# Tuning a nanobody against a Pseudomonas DUF2846 protein

The target is a DUF2846 domain-containing protein from Pseudomonas.

Target sequence: MKRTVGLLALIGALHGCASVPMGDQATDNEMKRFGTIPDMSRIYIYRNETMGAAIKMTVTIDGRVIGATAANTYLVADVPAGPHTIGSDAENLTMLKVNTLPGKNIYVWQEVKMGFGYARSQLHLVPEAEGKEGVLETKLASSL

Starting nanobody, numbered sequentially along the chain: EVQLVESGGGLVQAGGSLRLSCVASGITSKGKLMAWYRQPPGNERDWVATIIGKDTYYADSVKGRFTVSRDNAKNTLYLQMNSLEPEDTATYYCWDDREEIWGQGTLVTVSS

The two are predicted to dock like this:
Amino acid sequence: MKRTVGLLALIGALHGCASVPMGDQATDNEMKRFGTIPDMSRIYIYRNETMGAAIKMTVTIDGRVIGATAANTYLVADVPAGPHTIGSDAENLTMLKVNTLPGKNIYVWQEVKMGFGYARSQLHLVPEAEGKEGVLETKLASSL
Amino acid sequence: EVQLVESGGGLVQAGGSLRLSCVASGITSKGKLMAWYRQPPGNERDWVATIIGKDTYYADSVKGRFTVSRDNAKNTLYLQMNSLEPEDTATYYCWDDREEIWGQGTLVTVSS
């Protein structure tokens, strides 16, 4: 049984304070060690843009909502190896199909494109080195 | 103010069917992502089904038995539940991504 313990909102001085619930610091630190799970795949979905703060975008994997991202946040989920569909719900709906391998992490960049007064998204599967760098620039949001 | 109102729950025998409805009020735009969850007595809320645009997704436990659909003109989300089992007993909740809100729930009881 996993429960979201709370919201990390200690000081309003953090510019870009997310419009989304934030994960705890210990979990953020642990996920940023980029460990692997032998029979599963870890999917990182990150937004590392500095513009578009406070615009939240719901993220799904195989239809299940795993949380929402804001500027400079990421989400992480562990899935069985195999085919998966990652969704991003912003002004537009974007879906990305990936095929994950056991013991391999994958990294998905949630690109934010400014539209007419609001933001759109596009999902990109990126190389591991690029993905790790992107995730390190961000902070963990709470999963549902 | 946006509100979600679920209806259609009730007592049904195993093997039976029910159709749940969720009417969204106070919304002028179409929902892109809506979902059904359920909370069995004494347990946590579990995901059941999602409709994203025209695509549908289901939890393994209900796949092939439940169908989620939407009528955008009526701003209504549906869950057709067939071949009900006692394990489907739960309060069923509608969820809407636009405001990240929940409805009040509708109780489904499946008797043996």

Every structure and binding effect described here is computed, not measured.

## Step 1: L33Y

The binder's L33, in CDR1, rests against target residues V65 and D89. Per the model, L33Y probably lowers affinity sharply.

Tyrosine yields no reliable binding pose, so there are no new contacts to inspect. Its ring may be too large for this spot. The starting design remains the template, the best design so far.

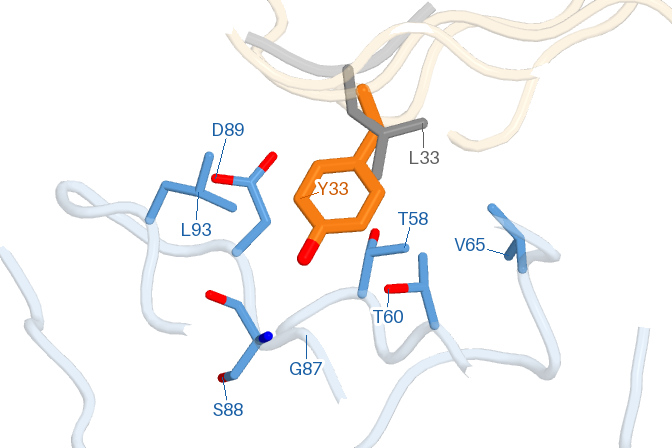
L33Y near target T60, V65 and D89, with the old side chain gray, the new one orange and target residues blue. These views use one predicted model apiece and draw its polar contacts as dashes; a bond that most other predictions lack is treated as absent in the text.

## Step 2: G53A

In CDR2, G53 only grazes the target's L93. Scoring G53A suggests essentially unchanged binding.

Alanine grazes L93 too, so the added methyl group seems to find little to do. The template keeps glycine.

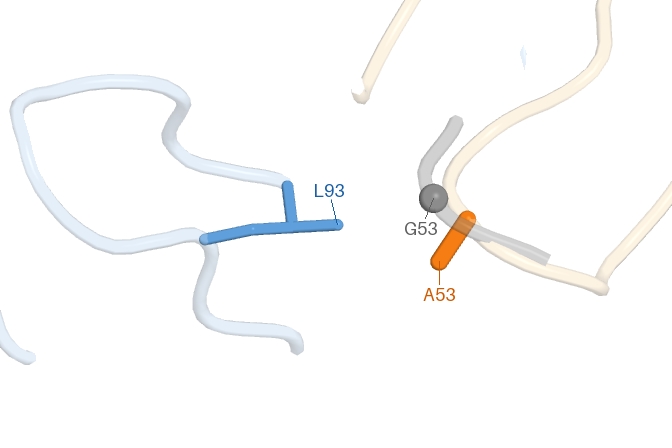
G53A beside target L93.

## Step 3: K32L

K32, in CDR1, forms a salt bridge with target D89, hydrogen-bonds to the backbone of A90 and leans on L93. K32L is expected to raise affinity.

Leucine keeps only the L93 contact. Elsewhere, binder R98 takes over the bond to A90, and binder W95 leaves target V65. A hydrophobic neighbor may suit L93 better than lysine, which is costly to strip of water. K32L joins the template.

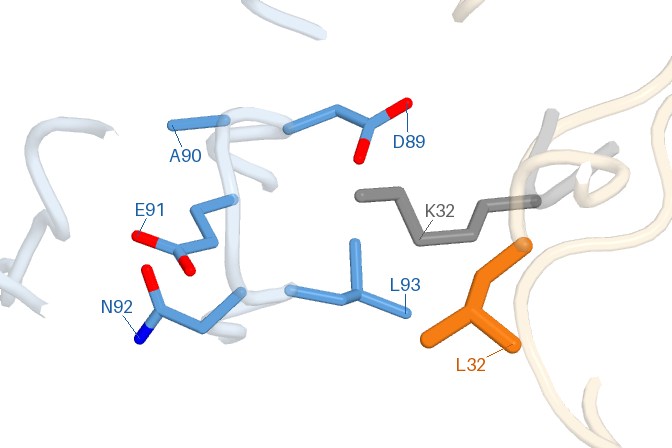
K32L with target D89, A90 and L93.

## Step 4: D97T/E100W

In CDR3, D97 touches and hydrogen-bonds to target T58 while sitting near D89, another negative charge. Binder E100 forms a salt bridge with target K56. If you make D97T/E100W, predicted binding goes down.

The pose shifts. T97 bonds to D89 and, through its backbone, to T58, while W100 spreads over target K56, V65, G67, A68 and L144. Binder I52 slips off target T60. That loss and the broken salt bridge may outweigh the gains, though neither substitution can be blamed alone. Both are dropped.

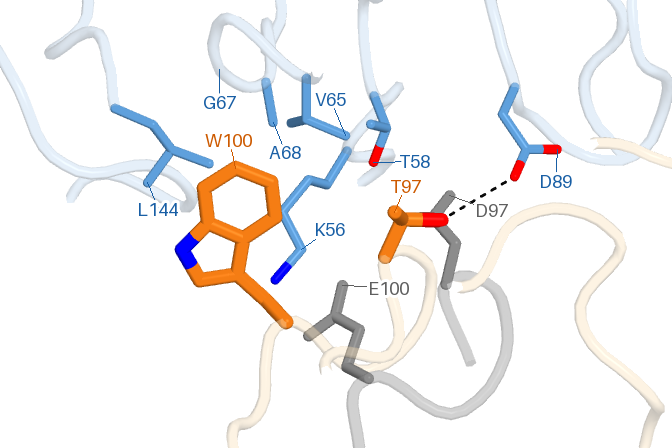
D97T/E100W with target K56, T58, V65, D89 and L144.

## Step 5: I52N

The CDR2 residue I52 nestles against target T60, L93 and M95. Per the model, I52N probably weakens binding severely.

No dependable pose emerges. Asparagine is similar in size but polar, and likely a poor partner for this largely hydrophobic patch. The template is unchanged.

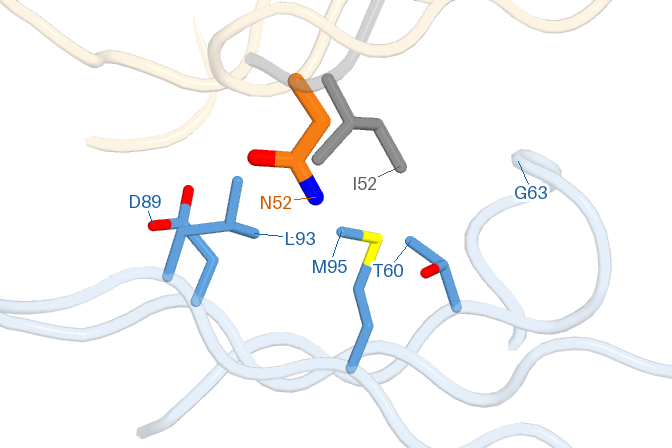
I52N with target T60, L93 and M95.

## Step 6: R98L

The template's R98, in CDR3, hydrogen-bonds to the backbone of target A90. Scoring R98L suggests poorer binding.

Leucine makes only glancing contact with A90. Its side chain cannot form the hydrogen bond, although that alone does not establish the cause. Arginine stays.

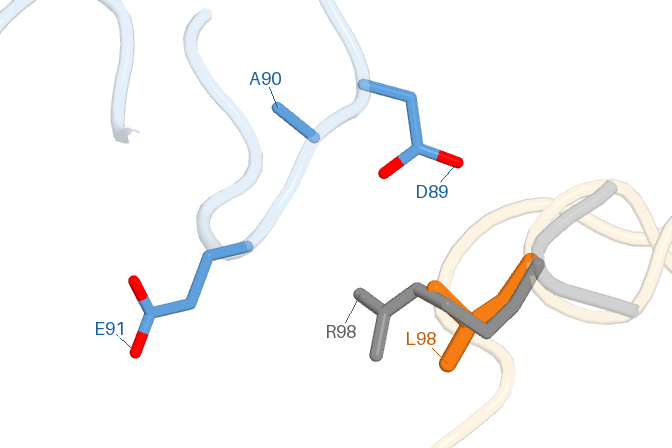
R98L beside target D89, A90 and E91.

## Step 7: R98M

The same arginine, bonded to target A90, now becomes methionine. R98M is expected to leave affinity about intact.

Methionine also gives up the bond and just brushes A90, so the contacts do not explain why leucine fares worse. Perhaps a flexible, unbranched chain fits more easily here. The template retains R98.

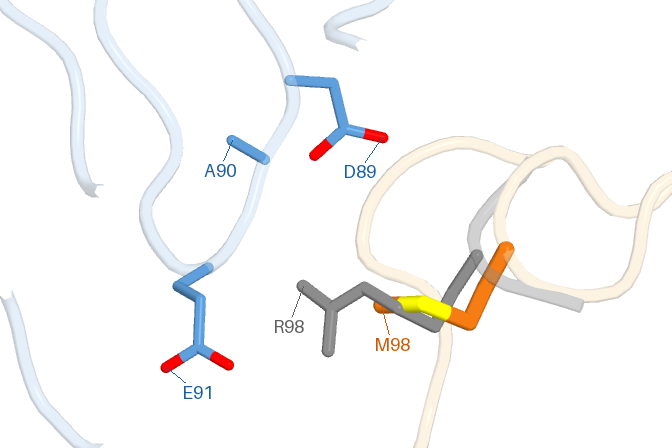
R98M beside target D89, A90 and E91.

## Step 8: Y57F

Y57, in CDR2, lies against target D62, G63 and M95. If you make Y57F, predicted binding goes up.

Phenylalanine holds those contacts and adds target T85 as the pose shifts, while binder D55 comes to rest on M95. Removing the hydroxyl plausibly lets the ring settle more snugly. Y57F is carried forward with K32L.

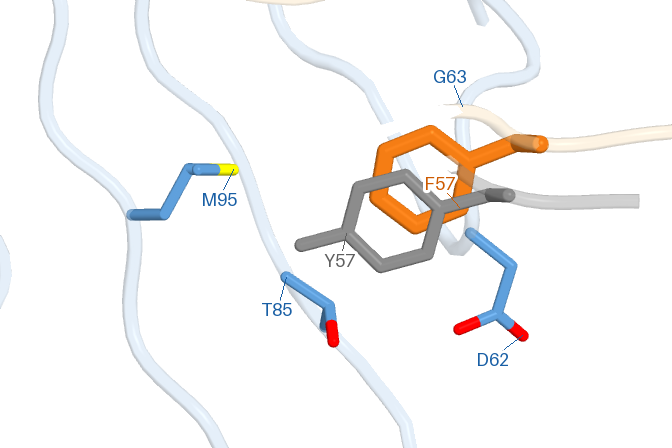
Y57F with target D62, G63, T85 and M95.

## Step 9: D55G/F57M

In CDR2, D55 touches target M95, and F57 covers D62, G63, T85 and M95. Per the model, D55G/F57M probably causes a large drop in affinity.

The binder can no longer be placed with confidence. Glycine may loosen the loop, and methionine may be a poor stand-in for a flat ring, but the effects cannot be separated. Neither is kept.

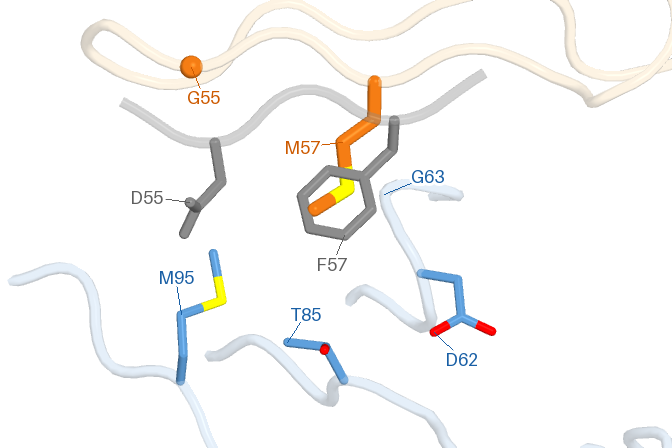
D55G/F57M with target D62, G63, T85 and M95.

## Step 10: I52L/E100Y

Binder I52 sits on target T60, L93 and M95, while binder E100 pairs with target K56. Scoring I52L/E100Y suggests weaker binding.

In a shifted pose, L52 touches L93 and M95 but misses T60. Y100 lies against K56 and hydrogen-bonds to target T58, giving up the salt bridge. Either loss could be responsible, and the template stays as it is.

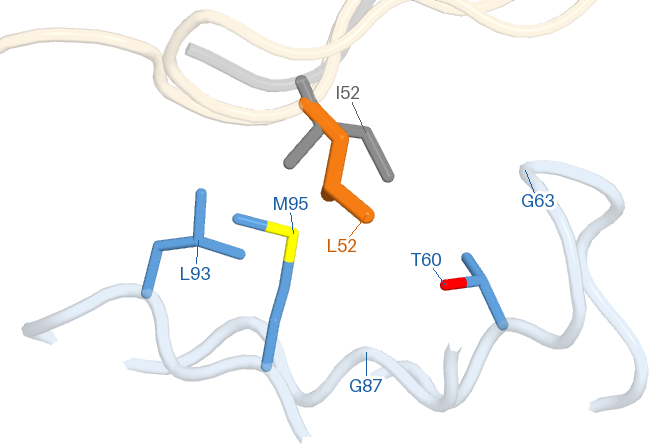
I52L, from the I52L/E100Y pair, with target T60, L93 and M95.

## Step 11: I52V

Valine trims one carbon from binder I52, which spans target T60, L93 and M95. I52V is expected to lower affinity.

The pose moves, and V52 keeps L93 and M95 but loses T60. With no second substitution involved, this hints that reaching across the whole patch matters. Valine is not adopted.

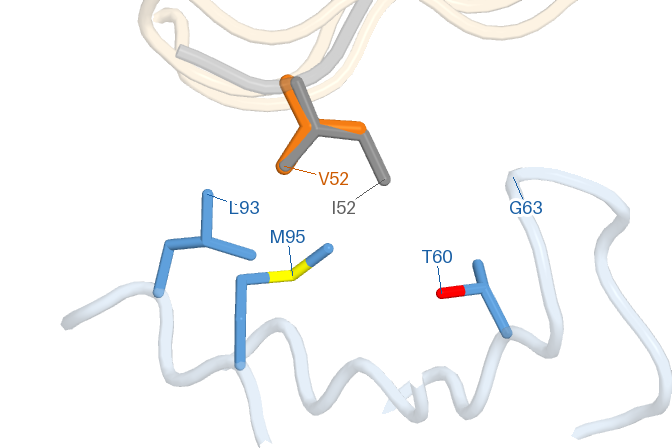
I52V with target T60, L93 and M95.

## Step 12: G31S

G31, in CDR1, has no consistent contact with the target. If you make G31S, predicted binding stays roughly put.

Serine finds no lasting partner either, which probably explains the indifference. The template keeps G31.

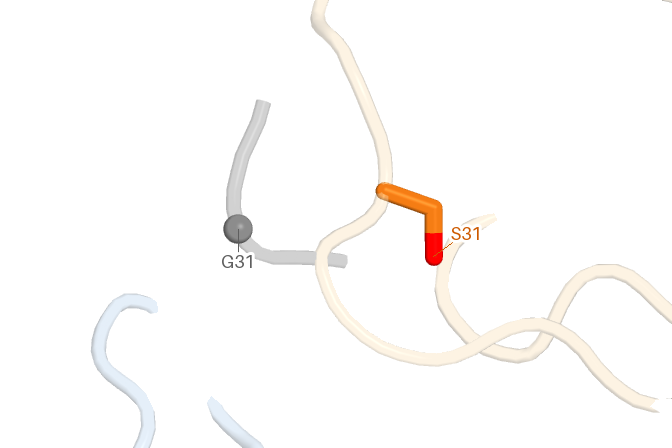
G31S, with the old binder laid onto the new pose and no target residue close enough to draw.

## Step 13: I52M/D55E

In CDR2, I52 contacts target T60, L93 and M95, and D55 also meets M95. Per the model, I52M/D55E probably boosts affinity.

The pose adjusts, with M52 covering the same patch. E55 stays on M95 and gains a salt bridge to target K97. Glutamate's extra carbon may supply the reach while methionine molds to the surface, but the credit belongs to the pair. Both enter the template.

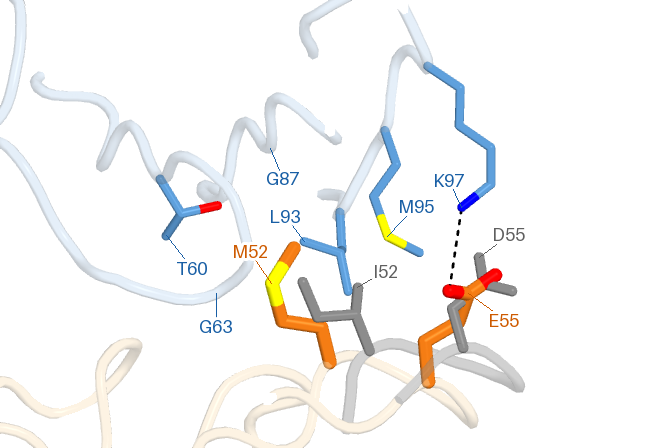
I52M/D55E with target T60, L93, M95 and K97.

## Step 14: M52W

The template's M52 lies across target T60, L93 and M95. Scoring M52W suggests much poorer binding.

Tryptophan keeps those contacts, adds target G87, S88 and D89, and hydrogen-bonds to D89. However, binder E55 loses its salt bridge to K97, and binder L33 trades D89 for V65. The bulky ring seems to win its contacts by disturbing its neighbors. Methionine stays.

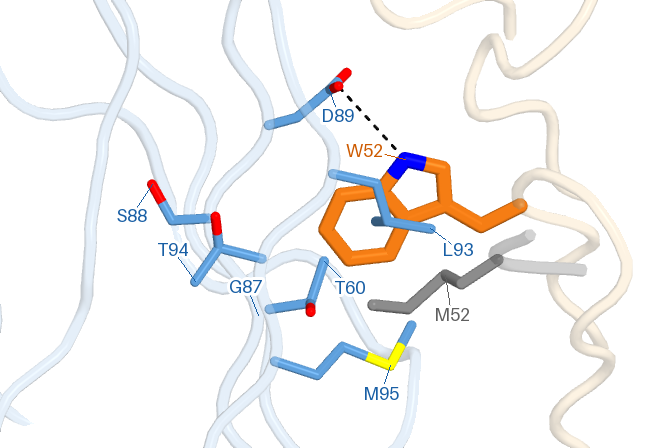
M52W with target T60, G87, S88, D89, L93 and M95.

## Step 15: R98K

In the current template, R98 only skims target D89, A90 and E91. R98K is expected to leave affinity about where it is.

Lysine forms a salt bridge with E91, and binder D97 comes into contact with D89. The bridge may be too exposed to add much, or the meeting of two acids may offset it. R98K is not kept.

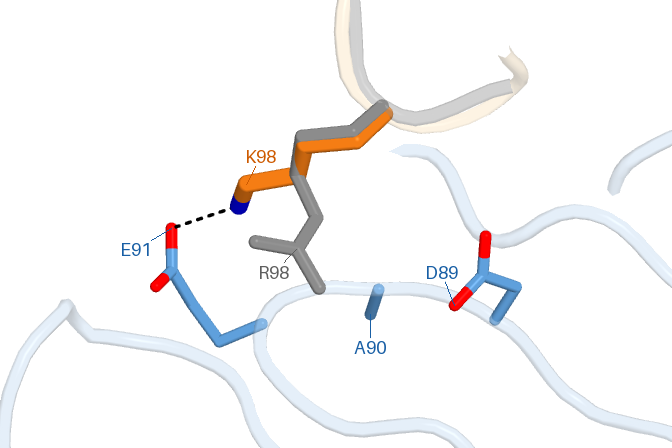
R98K beside target D89, A90 and E91.

## The final design

The best design is the template from step 13, carrying K32L/I52M/D55E/Y57F. It is predicted to bind far better than the starting nanobody, with a confidently modelled interface.

Final sequence: EVQLVESGGGLVQAGGSLRLSCVASGITSKGLLMAWYRQPPGNERDWVATIMGKETFYADSVKGRFTVSRDNAKNTLYLQMNSLEPEDTATYYCWDDREEIWGQGTLVTVSS

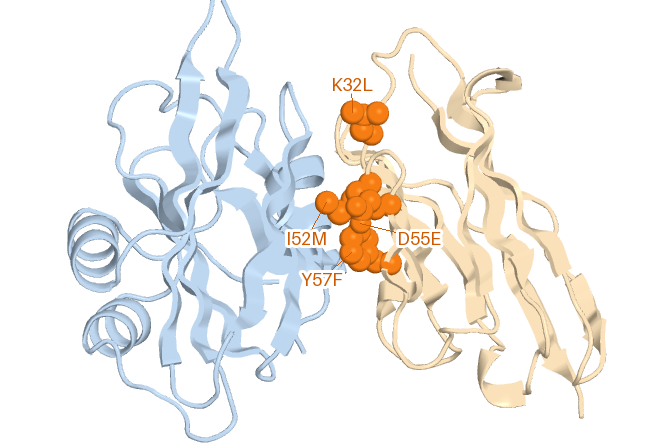
The whole final complex, with the target pale blue, the binder pale orange and side chains that differ from the start as orange spheres.

## What this target wants from a binder

The predictions favor a CDR2 fitted to the target's strands. Binder position 52 calls for a hydrophobic chain that spans target T60, L93 and M95, as isoleucine and methionine do. Phenylalanine is preferred to tyrosine at binder position 57, over target D62, G63 and T85. In CDR1, leucine is favored over lysine at 32 and over tyrosine at 33.

Around this core, the best design pairs glutamates with target lysines: E55 with K97, and E100 with K56. Neither was varied alone, so their value is inferred. Binder W47 lies on target G63 and R64, while binder T50 and D97 hydrogen-bond to target G63 and T58, respectively. These too were never tested individually.

The predictions argue against a polar, shortened or very bulky residue at binder position 52, leucine at 98, and removing the acid at 55 together with the ring at 57. Above all, they favor fit over bulk: every variant that introduces a large aromatic ring at 33, 52 or 100 is predicted to bind worse, even when it makes new contacts.